Designing a minibinder against the C2 domain of BON1-associated protein 2

How can a small protein grip a surface made largely of β-strands? A strand's edge offers backbone hydrogen bonds, while the side chains around it mix oily groups with charged ones, and a binder has to suit all of these at once. Here the target is the C2 domain of Arabidopsis thaliana BON1-associated protein 2, and the binder has 69 residues. All structures are computed, and each mutation's effect is inferred from those models, not measured.

Target: MSYSTFKRSLEIEVISAEGLKVDRKPLKKKTYSVVRIDEKSWASKVDELGGSYPIWKDRFDMEMPINASVRFISIEVYYRTSGSGRDKNVGYAKIPVTDFMGGFAPQGHLNF

Starting binder: MEELLEEAKREYPEFSYVEILIKVTDPPDGPRYYIIFAFWNLELGEVVLLIFDIDEDDNVLDADVYRLN

Predicted structure:
Amino acid sequence: MSYSTFKRSLEIEVISAEGLKVDRKPLKKKTYSVVRIDEKSWASKVDELGGSYPIWKDRFDMEMPINASVRFISIEVYYRTSGSGRDKNVGYAKIPVTDFMGGFAPQGHLNF
Amino acid sequence: MEELLEEAKREYPEFSYVEILIKVTDPPDGPRYYIIFAFWNLELGEVVLLIFDIDEDDNVLDADVYRLN
Repeated sequence: MSYSTFKRSLEIEVISAEGLKVDRKPLKKKTYSVVRIDEKSWASKVDELGGSYPIWKDRFDMEMPINASVRFISIEVYYRTSGSGRDKNVGYAKIPVTDFMGGFAPQGHLNF
Repeated sequence: MEELLEEAKREYPEFSYVEILIKVTDPPDGPRYYIIFAFWNLELGEVVLLIFDIDEDDNVLDADVYRLN
């Protein structure tokens, strides 16, 4: 039994974004990105100057479980509201890890 | 890679996108590298992914397009 059939070791870098908008207008707020896998998340530093074209380049090292319930890596982008307001989501994508990162199939986990 | 990215920008001109690098570090025959451009439009609820498999010398080994929503 190999732990490589039950998890992947990943380095993920959310490098930059382009053309971010809010209410169909170019975004002029500070932004950050979030990587989410299962119940864990990693947030980038805040890009303070890039507006609609932020650059983050934070690298996150993690292990991703290989099982039927963990099928996506979620990438989310938020802008910071002024004052005590909640941060707002301006975009997201779900990356289907089972469709392209299967360098080798896990034994006994093909029921999804 | 540059050509497929420019084509995607023409096909999805009002979409925002983000560039992501993923390195899978534990495969027994060496690491795997992926560059991903995730295009989205929240009003349409559409996501399109360009996924490039690259080697350690930055050569593109494969390219795929995924439409999600």

The starting model lays the binder's first strand along target Ser9 to Glu18, with its other strands covering target Val90 to Phe100. Mutations always refer to the binder.

1. Q: What do D26L+I51F do to the starting design? A: No real change in binding is predicted, so the starting design stays. In a binder loop, Leu26 gives up aspartate's hydrogen bond to the backbone of target Ser9 and meets target Ile66 instead. Phe51, on the third strand, adds target Ile95 to its contact with target Phe100. The gains and losses may cancel.

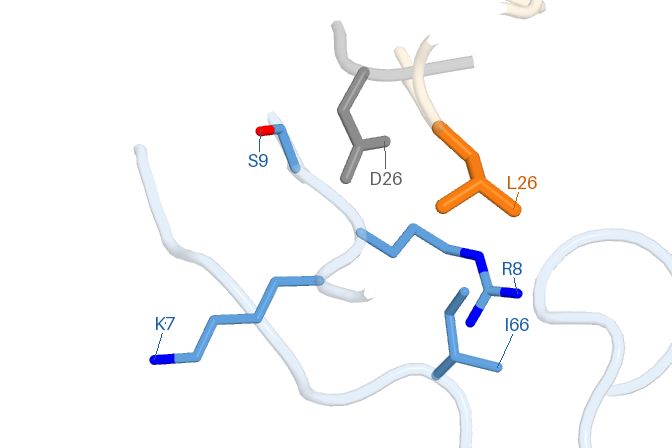
D26L is shown with target Lys7, Arg8, Ser9 and Ile66, with the old side chain gray, the new one orange and target residues blue. Only one of the repeated predictions is pictured each time, with dashes for its possible hydrogen bonds; the text follows the consensus of the predictions, so the two can differ.

2. Q: How does the starting design respond to W40F+L68I? A: The pair is predicted to strengthen binding, and this becomes the best design so far. On the second strand, Phe40 keeps target Leu20, Gly91 and Tyr92 but loses tryptophan's contacts with target Val77 and Val90, including a hydrogen bond. On the fourth, Ile68 settles against target Lys94 and Pro96, which leucine only grazed. A better fit at either position could be responsible.

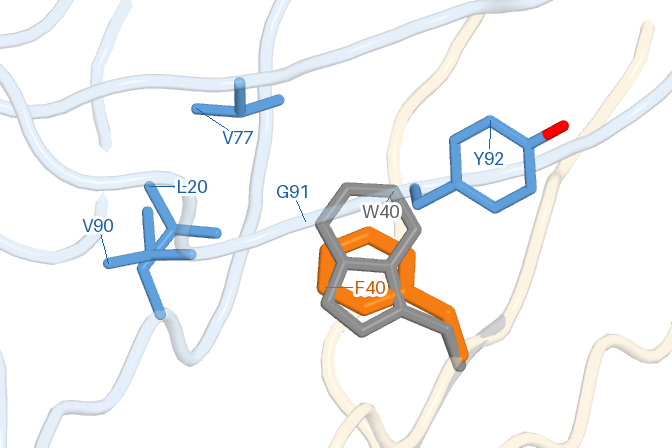
W40F is shown with target Leu20, Val77, Val90, Gly91 and Tyr92.

3. Q: With those mutations kept, what about F15I+S16T+E19L+K23R? A: They are expected to hurt badly. The first strand stays paired, and Arg23 even forms a salt bridge with target Glu11. Elsewhere, binder Asp64 comes close to the like-charged target Asp99, and binder Tyr34 loses its hydrogen bond to target Phe100. The contacts do not clearly explain so large a drop.

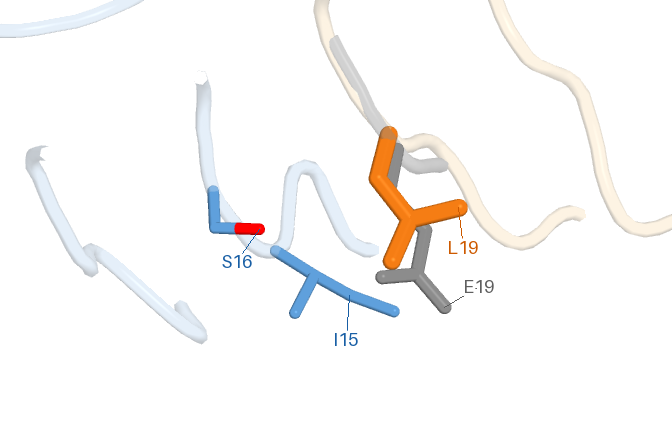
E19L is shown with target Ile15 and Ser16.

4. Q: What follows from L21E+F40K+E43I+V47S? A: Much weaker binding is predicted. Binder Lys40 abandons the patch around target Tyr92, Ser47 leaves target Ala93, and Ile43 cannot keep glutamate's salt bridge to target Arg24. Binder Glu21 also puts a negative charge beside target Glu13. Lost hydrophobic cover and repulsion plausibly add up.

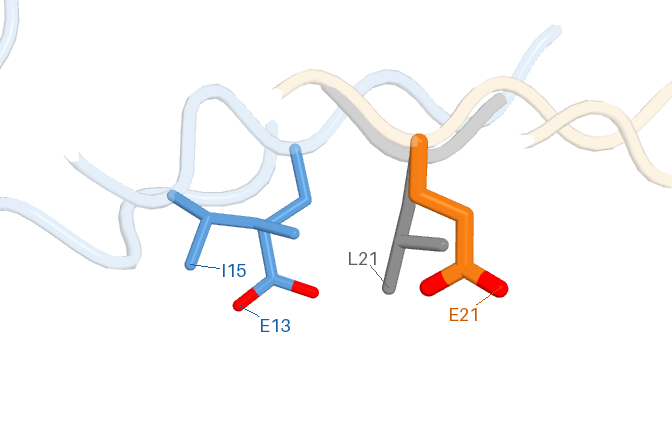
L21E is shown with target Glu13 and Ile15.

5. Q: Where do E14P+R32I+Y34N+Y66V lead? A: They are predicted to weaken binding sharply. Binder Tyr34 lay against target Phe100 and Met101, and binder Tyr66 against target Pro96 and Asp99. Their smaller replacements hardly reach the target, probably leaving this region exposed. Binder Pro14 also loses a backbone hydrogen bond to target Lys21.

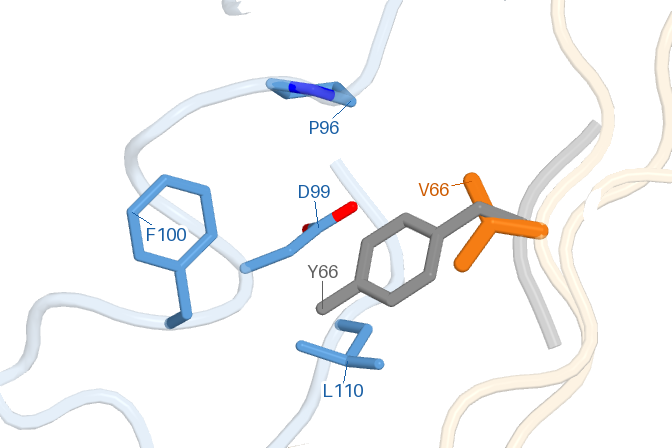
Y66V is shown with target Pro96, Asp99, Phe100 and Leu110.

6. Q: How do K23M+R32S+L42F+E43T fare? A: This set is expected to hurt. In a binder loop, Leu42 spanned target Asn89 to Tyr92, whereas the bigger Phe42 meets only target Val90. Binder Thr43 loses the salt bridge to target Arg24, and Met23 keeps only backbone pairing with target Glu11. A larger side chain need not cover more surface.

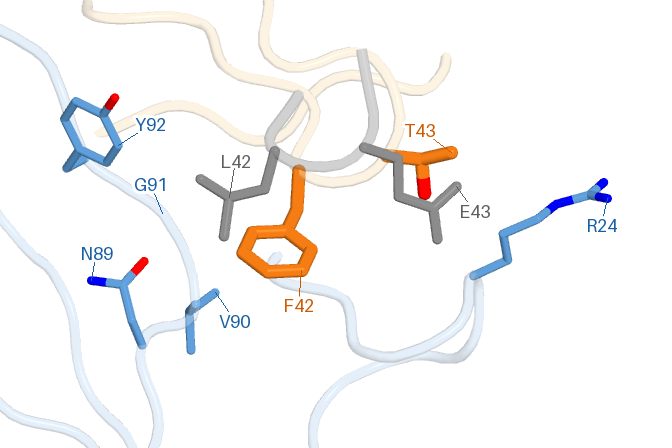
L42F and E43T are shown with target Arg24 and Asn89 to Tyr92.

7. Q: And Y17W+Y34E+I36K+A38S? A: The model predicts far weaker binding. Glu34 and Lys36, on the second strand, lose their hold on target Ile95, Phe100 and Met101, and the binder shifts position. Binder Trp17 also drops tyrosine's side-chain hydrogen bond to target Glu18. A likely cause is placing charges, which prefer water, against an oily patch.

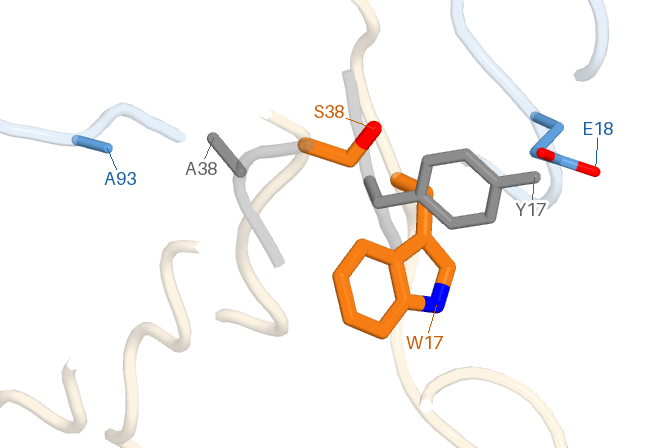
Y17W and A38S are shown with target Glu18 and Ala93.

8. Q: What is the effect of V24W+E43D? A: Predicted binding is essentially unchanged, and neither is kept. At the end of the first strand, Trp24 retains target Arg8, Leu10 and Met101 and adds target Phe104. The shorter binder Asp43 loses the salt bridge to target Arg24. There seems to be room for a large ring at position 24.

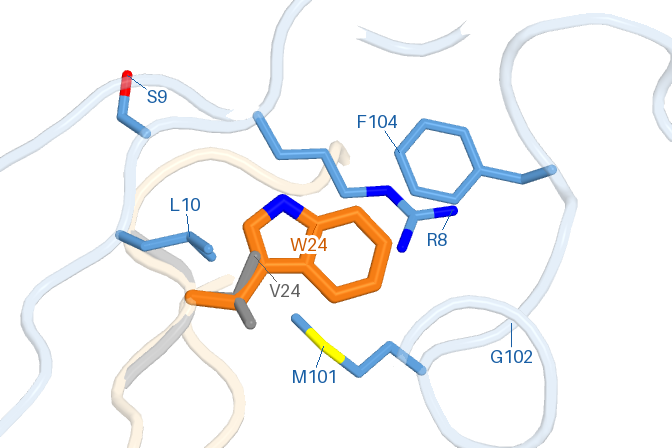
V24W is shown with target Arg8, Ser9, Leu10, Met101, Gly102 and Phe104.

9. Q: What happens with E19K+I20L+L21R+Y66R? A: Together they are expected to help, giving a new best design so far. Binder Arg66 trades tyrosine's packing for a salt bridge with target Asp99, and Leu20 touches target Val14 as well as Ile75. Lys19 and Arg21 preserve the strand pairing while making the binder more positive near target Glu13. Elsewhere, binder Lys9 pairs with target Glu18. Charge matching and closer packing may both contribute, but no mutation is tested alone.

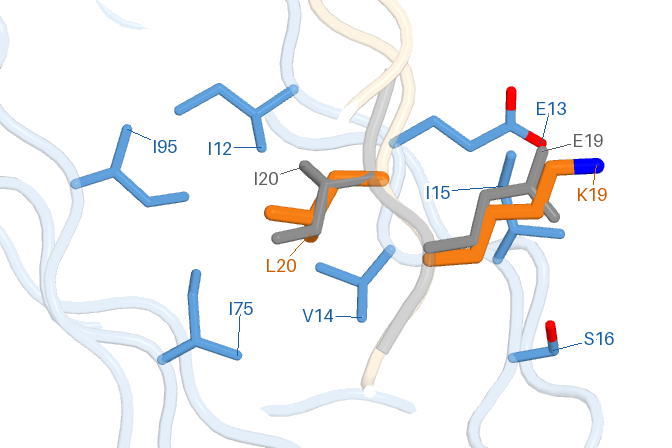
E19K and I20L are shown with target Ile12 to Ser16, Ile75 and Ile95.

10. Q: Building on design 9, what do F15W+R21P+I36L+F40Y bring? A: A large loss of binding is predicted. Binder Pro21 still hydrogen-bonds to target Glu13, but proline lacks a backbone NH and suits a paired strand poorly. Binder Tyr40 gains a hydrogen bond to the backbone of target Val90 while losing target Leu20. Either could matter, whereas binder Leu36 keeps isoleucine's partners.

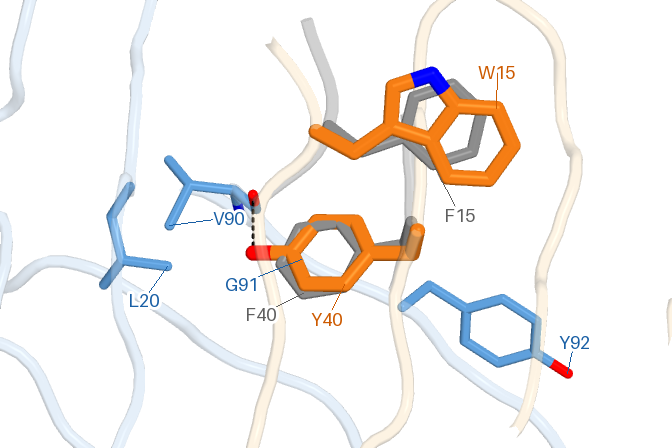
F40Y and F15W are shown with target Leu20, Val90, Gly91 and Tyr92.

11. Q: How about K19Q+D26M+L49I+N69Y? A: These are predicted to weaken binding. Binder Met26 cannot make aspartate's hydrogen bonds to target Ser9, and the terminal Tyr69 loses a backbone hydrogen bond to target Lys94. Binder Gln19 and Ile49 keep their partners, but Leu20 slips off target Val14 and Ile75. Several small losses may accumulate.

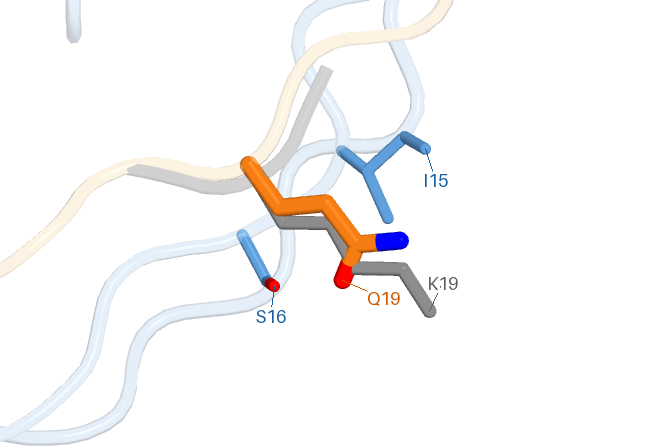
K19Q is shown with target Ile15 and Ser16.

12. Q: What comes of E14D+P28K+E43Y+R66Q? A: They are expected neither to help nor to hurt, so design 9 stands. Binder Gln66 replaces the salt bridge to target Asp99 with a hydrogen bond, and the other mutations lie in loops with little or no target contact. A neutral polar partner may be enough here, although a new salt bridge from binder Lys23 to target Glu11 could be compensating.

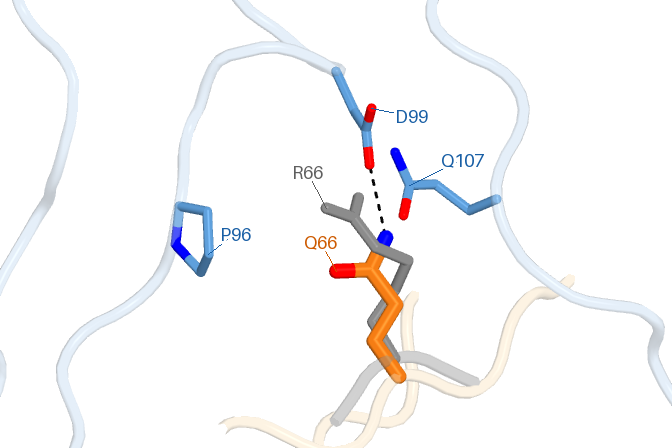
R66Q is shown with target Pro96, Asp99 and Gln107.

13. Q: What do K19P+L20I do? A: The prediction is weaker binding. Binder Pro19 keeps its backbone bond to target Ile15 but loses the one to target Ser16, as fits a residue without an NH to donate. Binder Ile20 lets go of target Val14. Both changes plausibly loosen the middle of the paired strand.

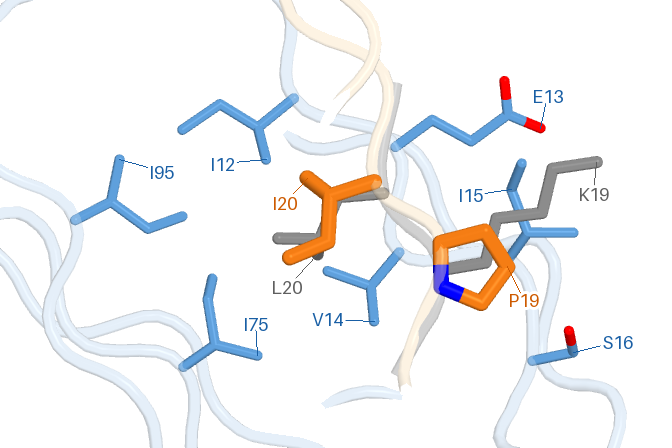
K19P and L20I are shown with target Ile12 to Ser16, Ile75 and Ile95.

14. Q: What is the outcome of R21Q+V24A+L49K+R66L? A: They are expected to hurt severely. Binder Ala24 is too short to rest firmly on target Arg8 and Leu10, and nearby Asp26 loses target Ser9. Binder Lys49 brings a charge against target Ile95, while Leu66 leaves target Asp99 for Phe112. Gln21 keeps its backbone pairing, so the other changes are the more visible suspects.

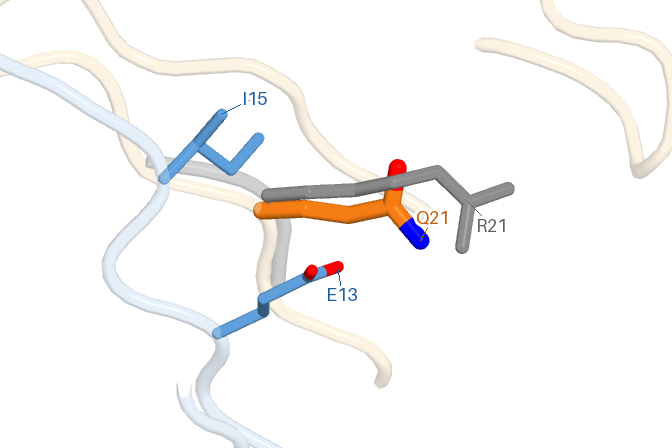
R21Q is shown with target Glu13 and Ile15.

15. Q: How does the binder take P27A+Y34F+I35V+R67P? A: Predicted binding holds level, and the mutations are not kept. Binder Phe34 lies against target Phe100 just as tyrosine did, suggesting that the hydroxyl is dispensable. Binder positions 27, 35 and 67 have little or no target contact. This proline, unlike those at 19 and 21, is outside the strand that pairs with the target.

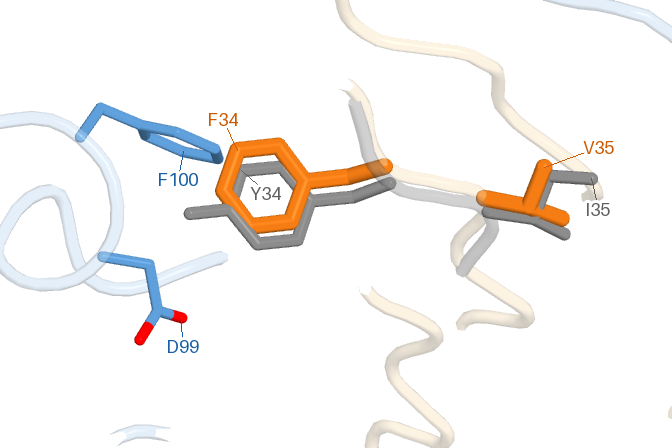
Y34F and I35V are shown with target Asp99 and Phe100.

16. Q: What if the set is T25F+P27A+Y34F+I35V? A: No appreciable change is predicted, and design 9 remains. Binder Phe25 keeps the backbone pairing with target Ser9, loses threonine's additional hydrogen bond, and spreads across target Ser9, Leu10 and Glu11. Comparison with design 15 suggests a roughly even trade.

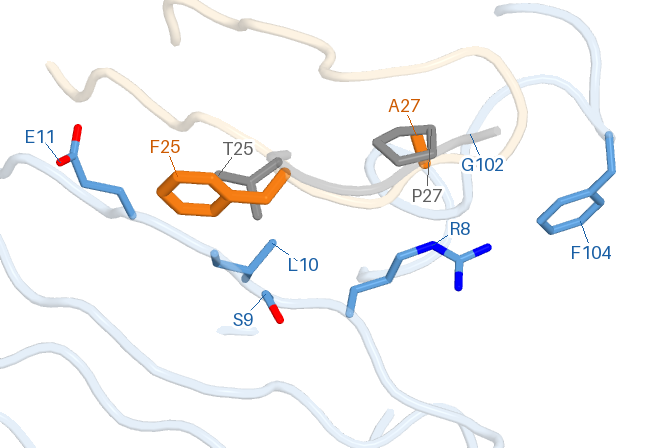
T25F and P27A are shown with target Arg8 to Glu11, Gly102 and Phe104.

17. Q: What results from V18F+R21Q+F40T+E43L? A: Binding is predicted to weaken greatly. Binder Phe18 reaches target Ala17, Ile75, Val77 and Gly91 to Ala93, which valine at most brushed. Binder Thr40 hydrogen-bonds to the backbone of target Tyr92 but gives up the ring's packing, and Ser16 loses its bond to target Gly19. A ring at 18 apparently cannot make up for these changes, and may itself crowd the interface.

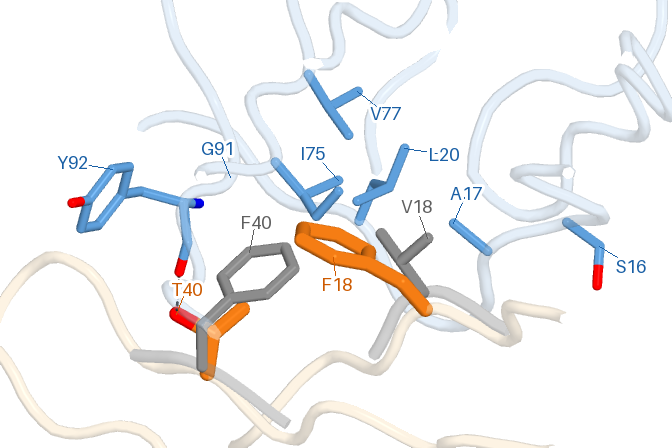
V18F and F40T are shown with target Ser16, Ala17, Leu20, Ile75, Val77, Gly91 and Tyr92.

18. Q: What do E14D+K19I+Y34F+F52L change? A: Predicted binding stays about the same, and they are not kept. Binder Ile19 preserves the pairing with target Ile15 and Ser16, so a positive charge there seems optional. Binder Asp14 gains a backbone hydrogen bond to target Lys21, Phe34 still meets target Phe100, and Leu52 has no lasting target contact.

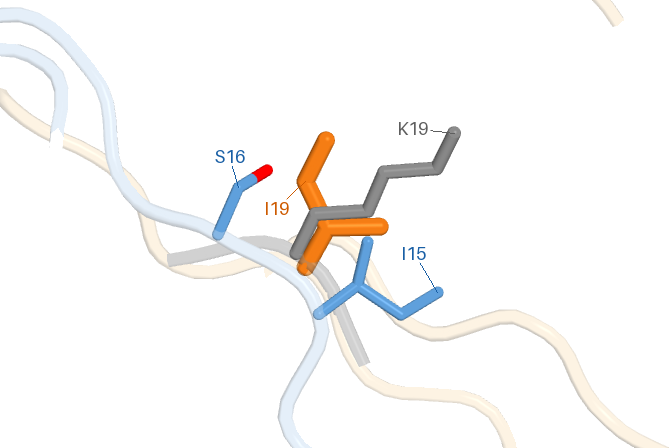
K19I is shown with target Ile15 and Ser16.

The best design overall is design 9, which carries E19K+I20L+L21R+W40F+Y66R+L68I. Its interface is modelled with confidence, and it is predicted to bind more strongly than the starting design.

Final binder: MEELLEEAKREYPEFSYVKLRIKVTDPPDGPRYYIIFAFFNLELGEVVLLIFDIDEDDNVLDADVRRIN

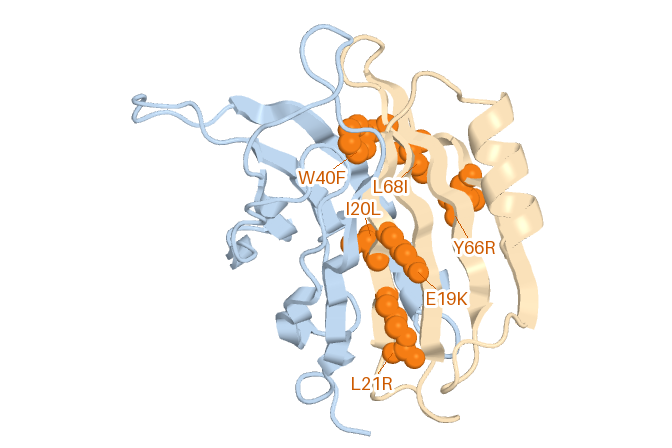
The final complex is shown with the target pale blue, the binder pale orange and the side chains that differ from the start as orange spheres.

What does this target want from a binder? Since every design changes several residues, the lessons are inferences. The predictions favor unbroken backbone pairing from binder positions 17 to 25 along target Ser9 to Glu18, with leucine at 20 and a hydrophobic side chain at least as large as valine at 24. They favor hydrophobic cover for the target's Ile95 and Phe100 region, from a ring at binder position 34 and aliphatic residues at 36 and 49. Binder Phe40 and Leu42 suit the patch around target Tyr92, Val47 covers target Ala93, and Ile68 fits against target Lys94 and Pro96. Arginine or glutamine at binder position 66 suits target Asp99.

The predictions disfavor designs with proline at binder position 19 or 21, an acid beside target Glu13, charged or small polar residues over the oily patches, or the loss of phenylalanine at binder position 40.